Designing a minibinder against a bacterial DUF5615 domain-containing protein

The target, a DUF5615 domain-containing protein from bacteria: MKIIIDECLPKRITQFFPDDEVWTVPQIGLSGSTDKILLEELDIRNVEVFITIDGNIEYQQQFKNRVFGTIVIRAVSNHFSDLSHSKNALVEAVKNVSSGNVIRVSL

The starting design, a minibinder of 66 residues: SFSPLEQRIIEQIRERGQYEPVLEAARRGDIPAVARTMREAGISVDDLPDFLDFVRKLRDEARRQQ

Backbone model:
């Protein structure tokens, strides 16, 4: 599965998907892109899953009708520092998300 | 309060003229925008042991300035 990790997330999340083609936004040369440009590029590159953090409601509208499914991580600050507790929920969300849809994962 | 590492990162952000945009993004809770603006100052989220905690501290700081 082709998975792209947003630049707002620690790179170590790529380690949760050892059997998938996983890259970060910086690794594919898209650091600093606006959200609109980034999401258009993910469509063009036939990305299957995009993983990001909950930012605002406008971000949610931008995922509609994309070729990829989106995972939005909702984190409270005191829980995100231990990614091991989140791994199973994140892996399951990636397996279950469909194109143009969003699954939220609480950390 | 900010750790010595976090203080150095803030100084780097200030040197690039990006501190006000970073604070405004943190105030809104726009975590991706904080990350993008920090990247413009040459700083990766991986340079921090806990980026989300750093954003929380920035958000608290931004709200104190109101």
């Amino acid at each position: 599965m082709k998975i792209i990790i947003d630049e707002c997330l620690p790179k170590r999340i790529t380690q949760f998907f050892p059997d998938d083609e996983v890259w970060t936004v910086p690794q594919i040369g898209l650091s600093g892109s606006t959200d609109k440009i980034l999401l258009e590029e993910l469509d063009i590159r036939n990305v299957e899953v995009f993983i990001t953090i909950d930012g605002n409601i406008e971000y949610q509208q931008q995922f509609k009708n994309r070729v990829f499914g989106t995972i939005v991580i909702r984190a409270v600050s005191n829980h995100f520092s231990d990614l091991s507790h989140s791994k199973n929920a994140l892996v399951e969300a990636v397996k279950n998300v469909s194109s143009g849809n969003v699954i939220r994962v609480s950390l | 309060s900010f750790s010595p590492l976090e203080q150095r990162i803030i100084e780097q952000i200030r040197e690039r003229g990006q501190y006000e945009p970073v604070l405004e993004a943190a105030r809104r809770g726009d975590i991706p925008a904080v990350a993008r603006t920090m990247r413009e100052a040459g700083i990766s989220v991986d340079d921090l042991p806990d980026f989300l905690d750093f954003v929380r501290k920035l958000r608290d700081e931004a709200r104190r300035q109101q």

The site was built mostly from target loops, and the starting design met it with its third helix, its fourth helix and the loop between them. Binder residues Pro32, Ala35, Val45 and Phe51 gathered around target Cys8, while binder Ile31 rested on target Ile53. Binder Arg36 and Arg39 formed salt bridges with target Asp35 and Glu7, respectively, and binder Asp46 hydrogen-bonded to the backbone of target Lys11.

All structures and binding outcomes described here were computed, and none was measured. Each candidate carried one mutation in the binder and was compared with the working design, meaning the best design up to that point.

1. The predicted effect of Ala35Gln on binding was detrimental. Ala35, in the binder's third helix, had sat against target Cys8, and with glutamine there the binder could not be placed with confidence. A methyl group fits where two surfaces come close, so the longer, polar side chain probably lacked room. The starting design remained the working design.

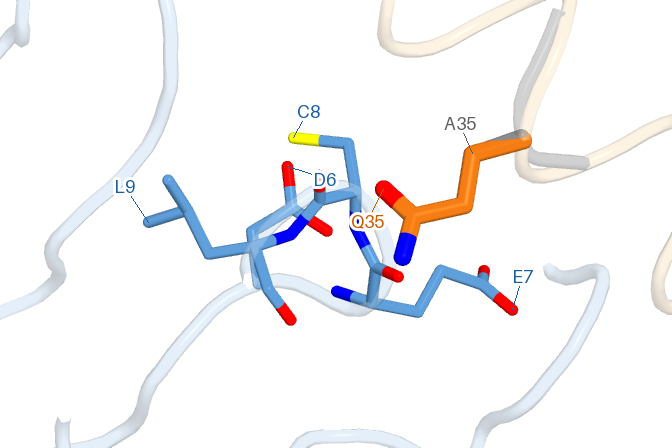
Ala35Gln near target Asp6, Glu7, Cys8 and Leu9, with the candidate laid onto the earlier pose, the old side chain gray, the new one orange and target residues blue. Only one of the repeated predictions is pictured each time, with dashes for its possible hydrogen bonds; a bond that most other predictions lack is treated as absent in the text.

2. The binder with Asp46Thr was a weaker predicted hit than the working design. From the binder's loop, Asp46 had hydrogen-bonded to the backbone of target Lys11, whereas the threonine candidate had no reliable binding position. Threonine can form hydrogen bonds too, but its shorter reach and lack of charge may have made it a poor substitute.

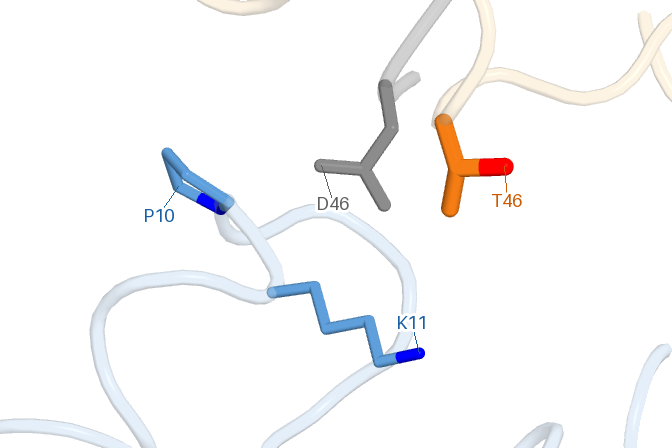
Asp46Thr beside target Pro10 and Lys11.

3. What Asp46Tyr did to modelled binding was weaken it. The arrangement of the complex became uncertain, with no clear replacement for the bond to target Lys11. Tyrosine carries its hydroxyl at the far end of a large ring, likely too far out to serve the same backbone partner. Aspartate was kept.

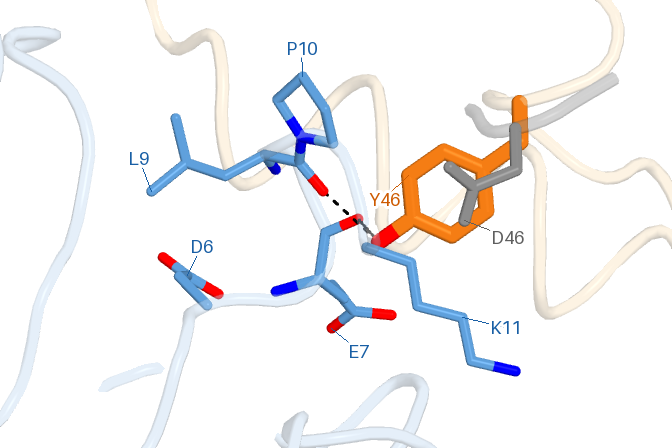
Asp46Tyr with target Asp6, Glu7, Leu9, Pro10 and Lys11.

4. Glu40Arg versus the working design gave a large advantage in predicted binding to the candidate. Glu40, in the binder's third helix, had only grazed target Gly32. Arginine lay against that glycine and hydrogen-bonded to its backbone, and binder Phe51 gained a contact with target Asn78. Glycine leaves its backbone accessible, which plausibly suited a long hydrogen-bond donor, and a positive charge may also have helped at a site with several acidic residues. This candidate became the working design.

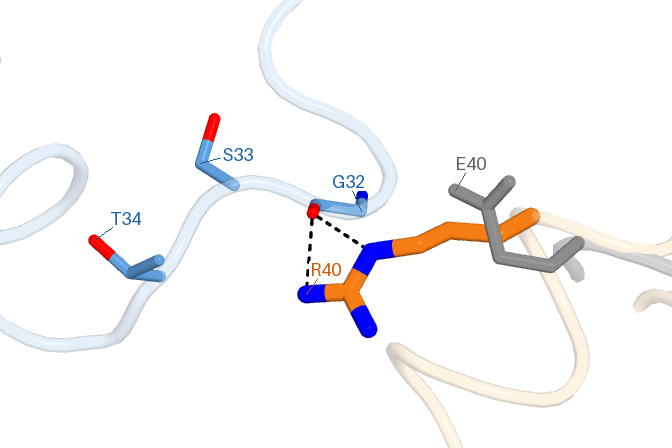
Glu40Arg next to target Gly32, Ser33 and Thr34.

5. The effect of Asp30Ser on computed binding was roughly neutral. Asp30, in a binder loop, had touched and hydrogen-bonded to target Asn56, while serine found no lasting partner. Elsewhere, binder Arg39 exchanged its contacts with target Ser31 for a hydrogen bond to the backbone of target Glu7. Binder Leu52 gained packing with target Ile53, and binder Val45 lost it with target Glu7. Either these shifts balanced or the Asn56 bond mattered little. The mutation was not carried forward.

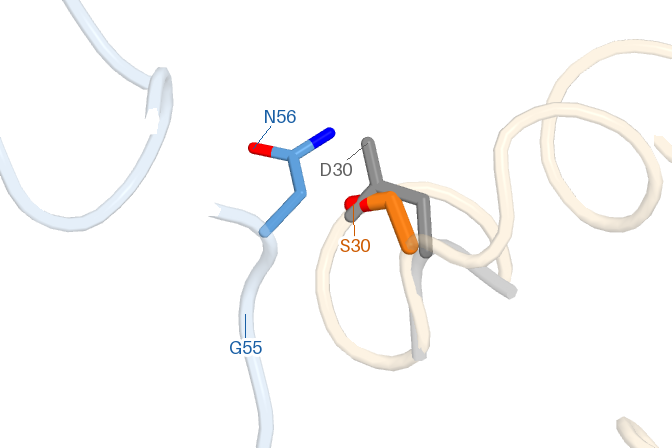
Asp30Ser near target Gly55 and Asn56.

6. With Arg40Gln, the binder was predicted to be a weaker hit than the working design. Glutamine preserved the hydrogen bond to the backbone of target Gly32 but lost arginine's packing against that residue. This suggested that the bond was only part of arginine's contribution, with its length or charge supplying the rest. Arg40 stayed.

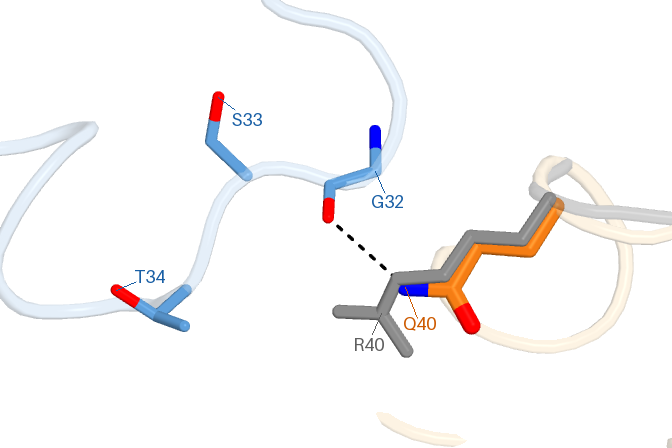
Arg40Gln alongside target Gly32, Ser33 and Thr34.

7. What Arg36Gln did to predicted binding was weaken it greatly. In the working design, Arg36 of the third helix formed salt bridges with target Asp6, Glu7 and Asp35, lay against target Glu7 and Gly32, and hydrogen-bonded to target Tyr59. The glutamine candidate gave no trustworthy complex. A shorter, neutral amide cannot form salt bridges and presumably left this acidic cluster without a partner, so arginine was retained.

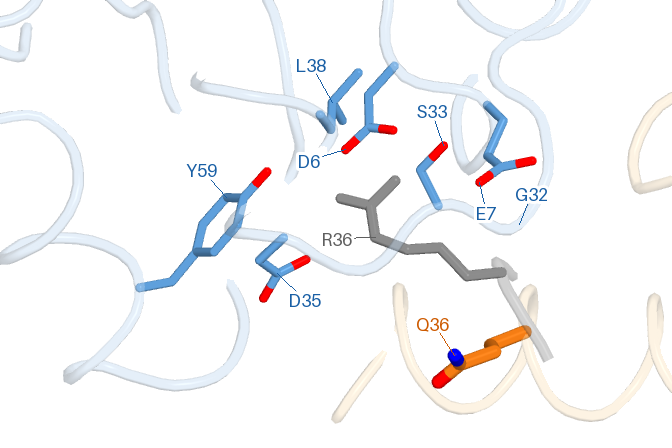
Arg36Gln among target residues including Asp6, Glu7, Gly32, Asp35 and Tyr59.

8. Setting Leu52Asp against the working design left the working design far ahead in modelled binding. Leu52, in the binder's fourth helix, had lain along target Ala75, Val76, Ser77 and Asn78. With aspartate, the binder's placement was unresolved. The likely costs were the loss of nonpolar surface and the need to strip water from a charged group pressed against this loop.

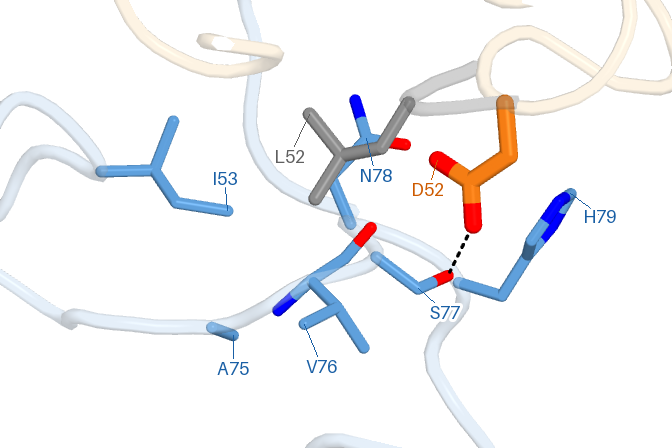
Leu52Asp with target Ile53 and the stretch from Ala75 to His79.

9. The predicted effect of Arg36Lys was strongly detrimental. Although the positive charge survived, the network around target Asp6, Glu7, Asp35 and Tyr59 gave way to an uncertain complex. Arginine's flat guanidinium group donates hydrogen bonds across a broad edge, whereas lysine ends in a compact amine. Taken with the glutamine result, this implied that the position needed arginine's shape and that charge alone was insufficient.

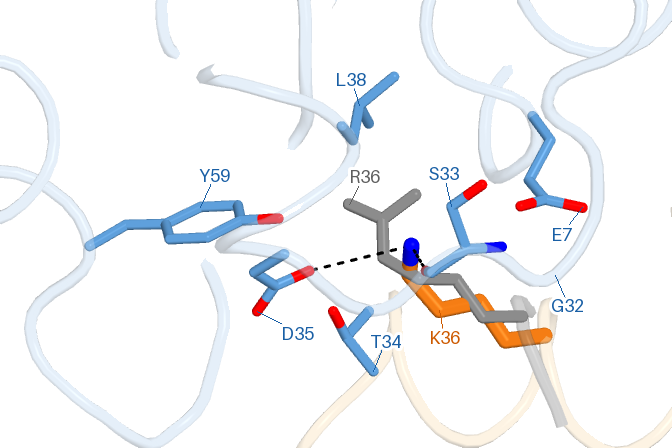
Arg36Lys amid target residues including Glu7, Gly32, Asp35, Leu38 and Tyr59.

10. The binder carrying Ala35Met was a far weaker computed hit than the working design. Alanine had by now been in contact with both Glu7 and Cys8 of the target, and the methionine candidate could not be positioned reliably. Because nonpolar methionine and polar glutamine had both lost ground, size seemed a better explanation than polarity.

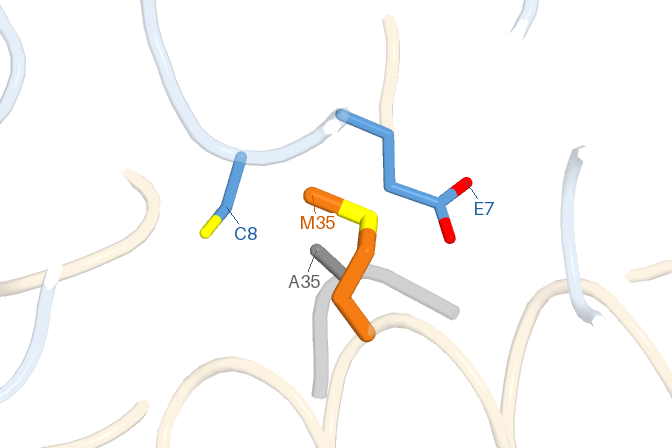
Ala35Met facing target Glu7 and Cys8.

11. What Leu52Phe did to expected binding was weaken it. The ring kept leucine's contacts with target Ala75, Ser77 and Asn78 but traded target Val76 for Ile53. Binder Pro32 also reached target Ile53, and binder Arg39 switched its hydrogen bond from target Ser31 to the backbone of target Glu7. Meanwhile, binder Val45 came away from target Glu7 and Cys8. The larger side chain may have shifted the binder, costing more elsewhere than it gained locally. Leucine was kept.

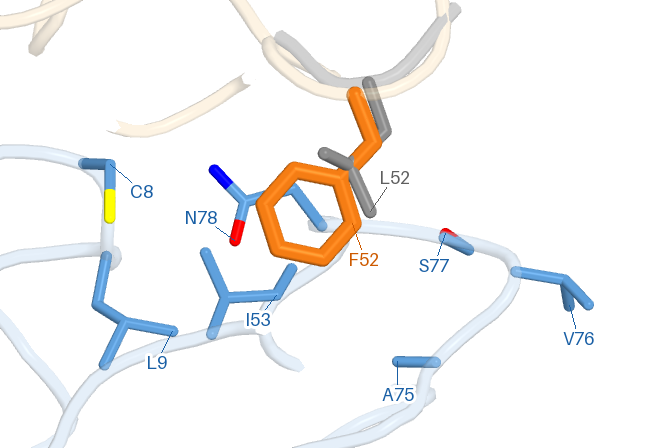
Leu52Phe with target Cys8, Leu9, Ile53 and Ala75 through Asn78.

12. Asp46Trp versus the working design ended in a large predicted advantage for the working design. Aspartate had rested on target Pro10 while bonding to the backbone of target Lys11, and no dependable pose emerged with tryptophan. As with tyrosine, a bulky aromatic group probably could not reproduce the close approach of a small carboxylate to the backbone.

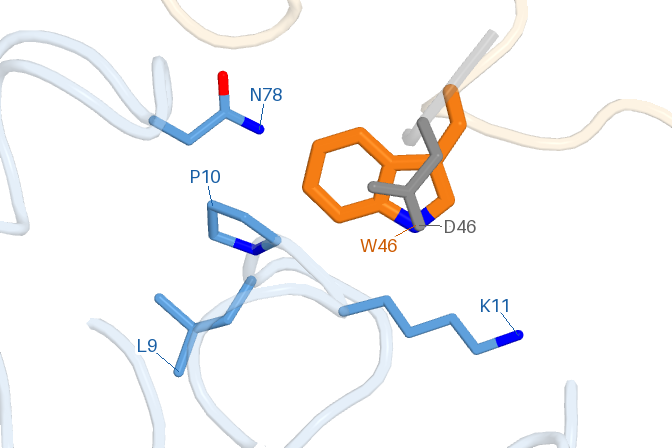
Asp46Trp near target Leu9, Pro10, Lys11 and Asn78.

13. The effect of Asp46Ile on modelled binding was severely detrimental. In place of aspartate's defined contacts with target Pro10 and Lys11, there was only a doubtful placement of the binder. Isoleucine is much nearer to aspartate in size than the aromatics are, but its side chain cannot hydrogen-bond. Bulk alone therefore seemed unlikely to explain the losses at this position.

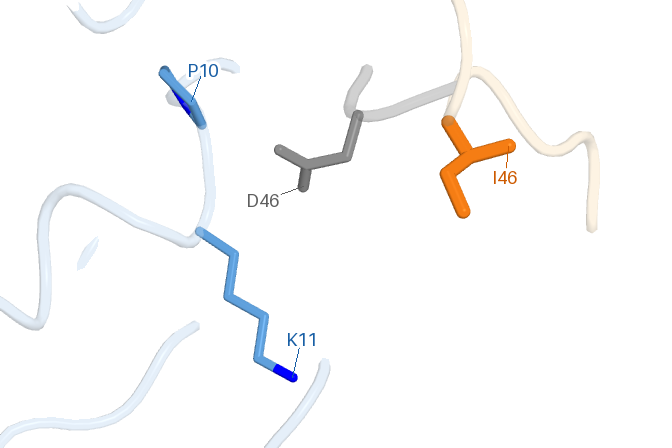
Asp46Ile by target Pro10 and Lys11, with the candidate superimposed on the earlier design's pose.

14. The binder with Glu15Arg was a stronger predicted hit than the working design. Position 15 lay in the binder's first helix, and neither glutamate nor arginine touched the target consistently, so the contacts did not explain the gain. An effect on overall charge or on the binder's own fold was possible. The mutation joined Glu40Arg in the working design.

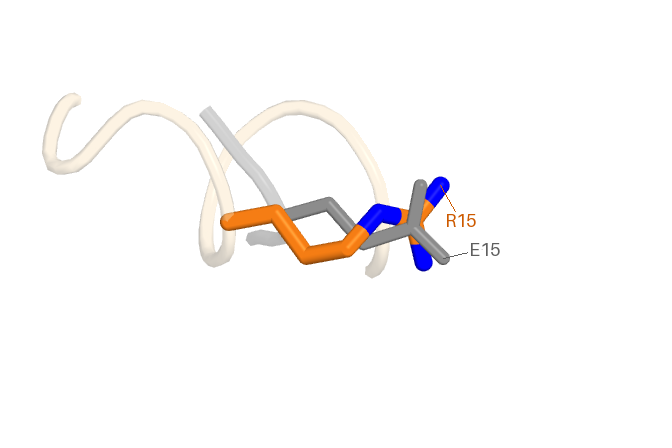
Glu15Arg on the binder, with no target residue near enough to be drawn.

15. What Ala35Arg did to computed binding was weaken it sharply. Alanine's fit against target Glu7 and Cys8 was replaced by a complex too uncertain to interpret. A neighboring glutamate might have seemed to invite arginine, but all three larger residues tried here had fared worse regardless of their chemistry. Limited space remained the simplest inference.

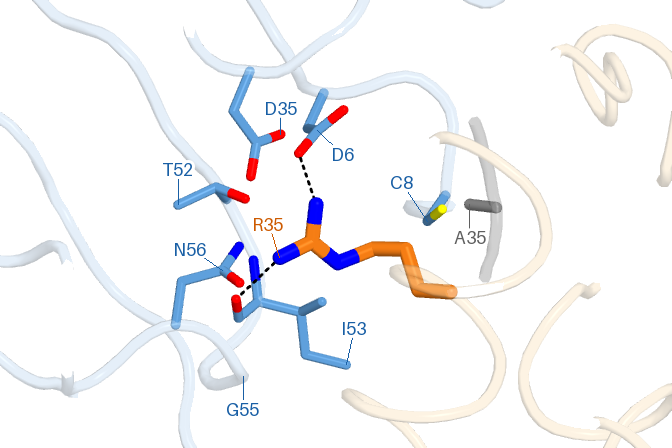
Ala35Arg with target residues including Asp6, Cys8, Asp35, Ile53 and Asn56.

16. When Asp46Ser was compared with the working design, predicted binding heavily favored the working design. Serine held on to neither Pro10 nor Lys11 of the target. The losses also spread, as binder Ala35 and Val45 parted from target Glu7 and binder Arg39 parted from target Pro26. Like threonine, serine apparently lacked the reach or charge for the backbone bond, which may have helped to seat the neighboring residues.

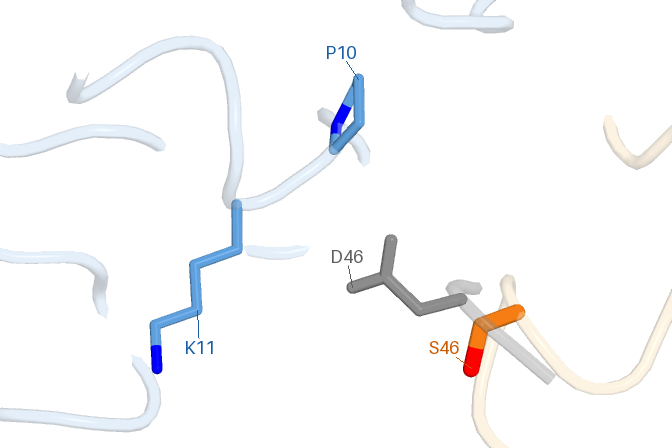
Asp46Ser opposite target Pro10 and Lys11.

17. The predicted effect of Arg39Gly on binding was highly favorable. In the working design, this third-helix arginine had leaned on target Pro26 and Ser31, whereas glycine only skimmed target Glu7, Ser31 and Gly32. Elsewhere, binder Asp50 gained a hydrogen bond to target His79, and binder Asp30 no longer sat close to the like charge of target Asp35. Glycine usually destabilizes a helix, but removing the long side chain may have let the whole binder settle more comfortably. The mutation was carried forward.

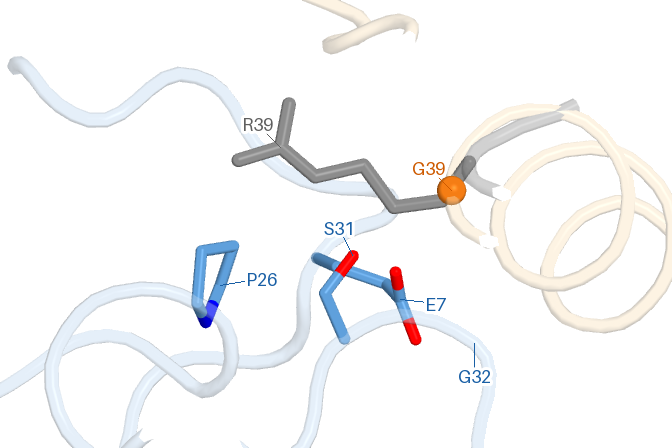
Arg39Gly near target Glu7, Pro26, Ser31 and Gly32.

18. With Val45Tyr, the binder was a much weaker modelled hit than the working design. Val45, in the binder's loop, had touched target Glu7 and Cys8. Tyrosine stayed on Glu7 and hydrogen-bonded to its backbone but lost Cys8, and binder Pro32 also left Cys8 for target Ile53. Binder Arg36 and Asp46 lost their packing with target Glu7 and Pro10, respectively. A new salt bridge from binder Asp46 to target Lys11 and a hydrogen bond from binder Asp50 to target Ser77 apparently could not make up for the looser fit. Valine was kept.

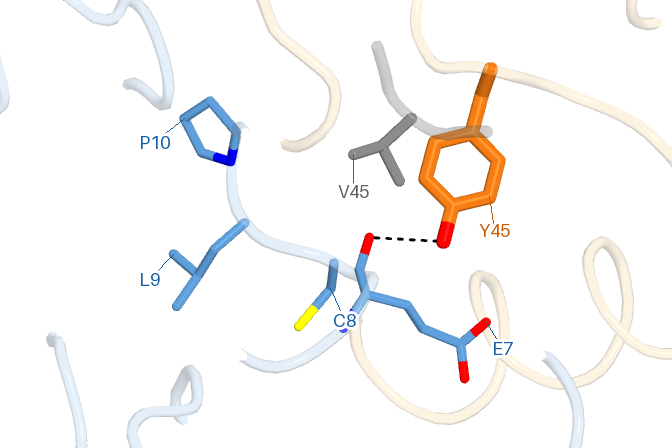
Val45Tyr beside target Glu7, Cys8, Leu9 and Pro10.

The best design overall combined Glu15Arg, Arg39Gly and Glu40Arg. It was predicted to bind far better than the starting design, and its interface was modelled with confidence.

The final sequence: SFSPLEQRIIEQIRRRGQYEPVLEAARRGDIPAVARTMGRAGISVDDLPDFLDFVRKLRDEARRQQ

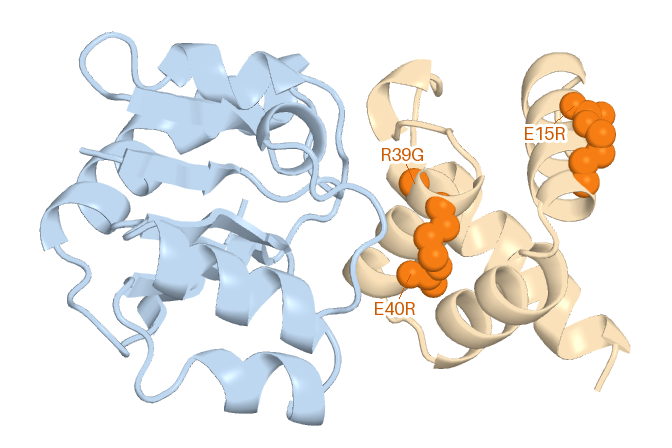
The whole final complex, with the target pale blue, the binder pale orange and the side chains that differ from the start as orange spheres.

Against this target, the predictions favored a close nonpolar fit around target Cys8, supplied by binder Pro32, Ala35, Val45 and Phe51, with binder Ile31 on target Ile53 and binder Leu52 along target Val76 to Asn78. Among the binder's polar residues, they favored arginine at 36 for the target's acidic cluster, arginine at 40 for the backbone of target Gly32, and aspartate at 46 for the backbone of target Lys11. Glycine was preferred to arginine at 39, and came with a bond from binder Asp50 to target His79. Arginine was preferred to glutamate at 15 for no clear reason, and position 30 accepted aspartate or serine.

The predictions disfavored larger side chains at binder position 35, tyrosine at 45, aspartate or phenylalanine at 52, glutamate or glutamine at 40, and every replacement tried for Asp46 or Arg36, even the charge-preserving Arg36Lys. On the whole, they favored compact side chains where the surfaces met closely, and charged ones with the shape and reach to meet specific partners on the target.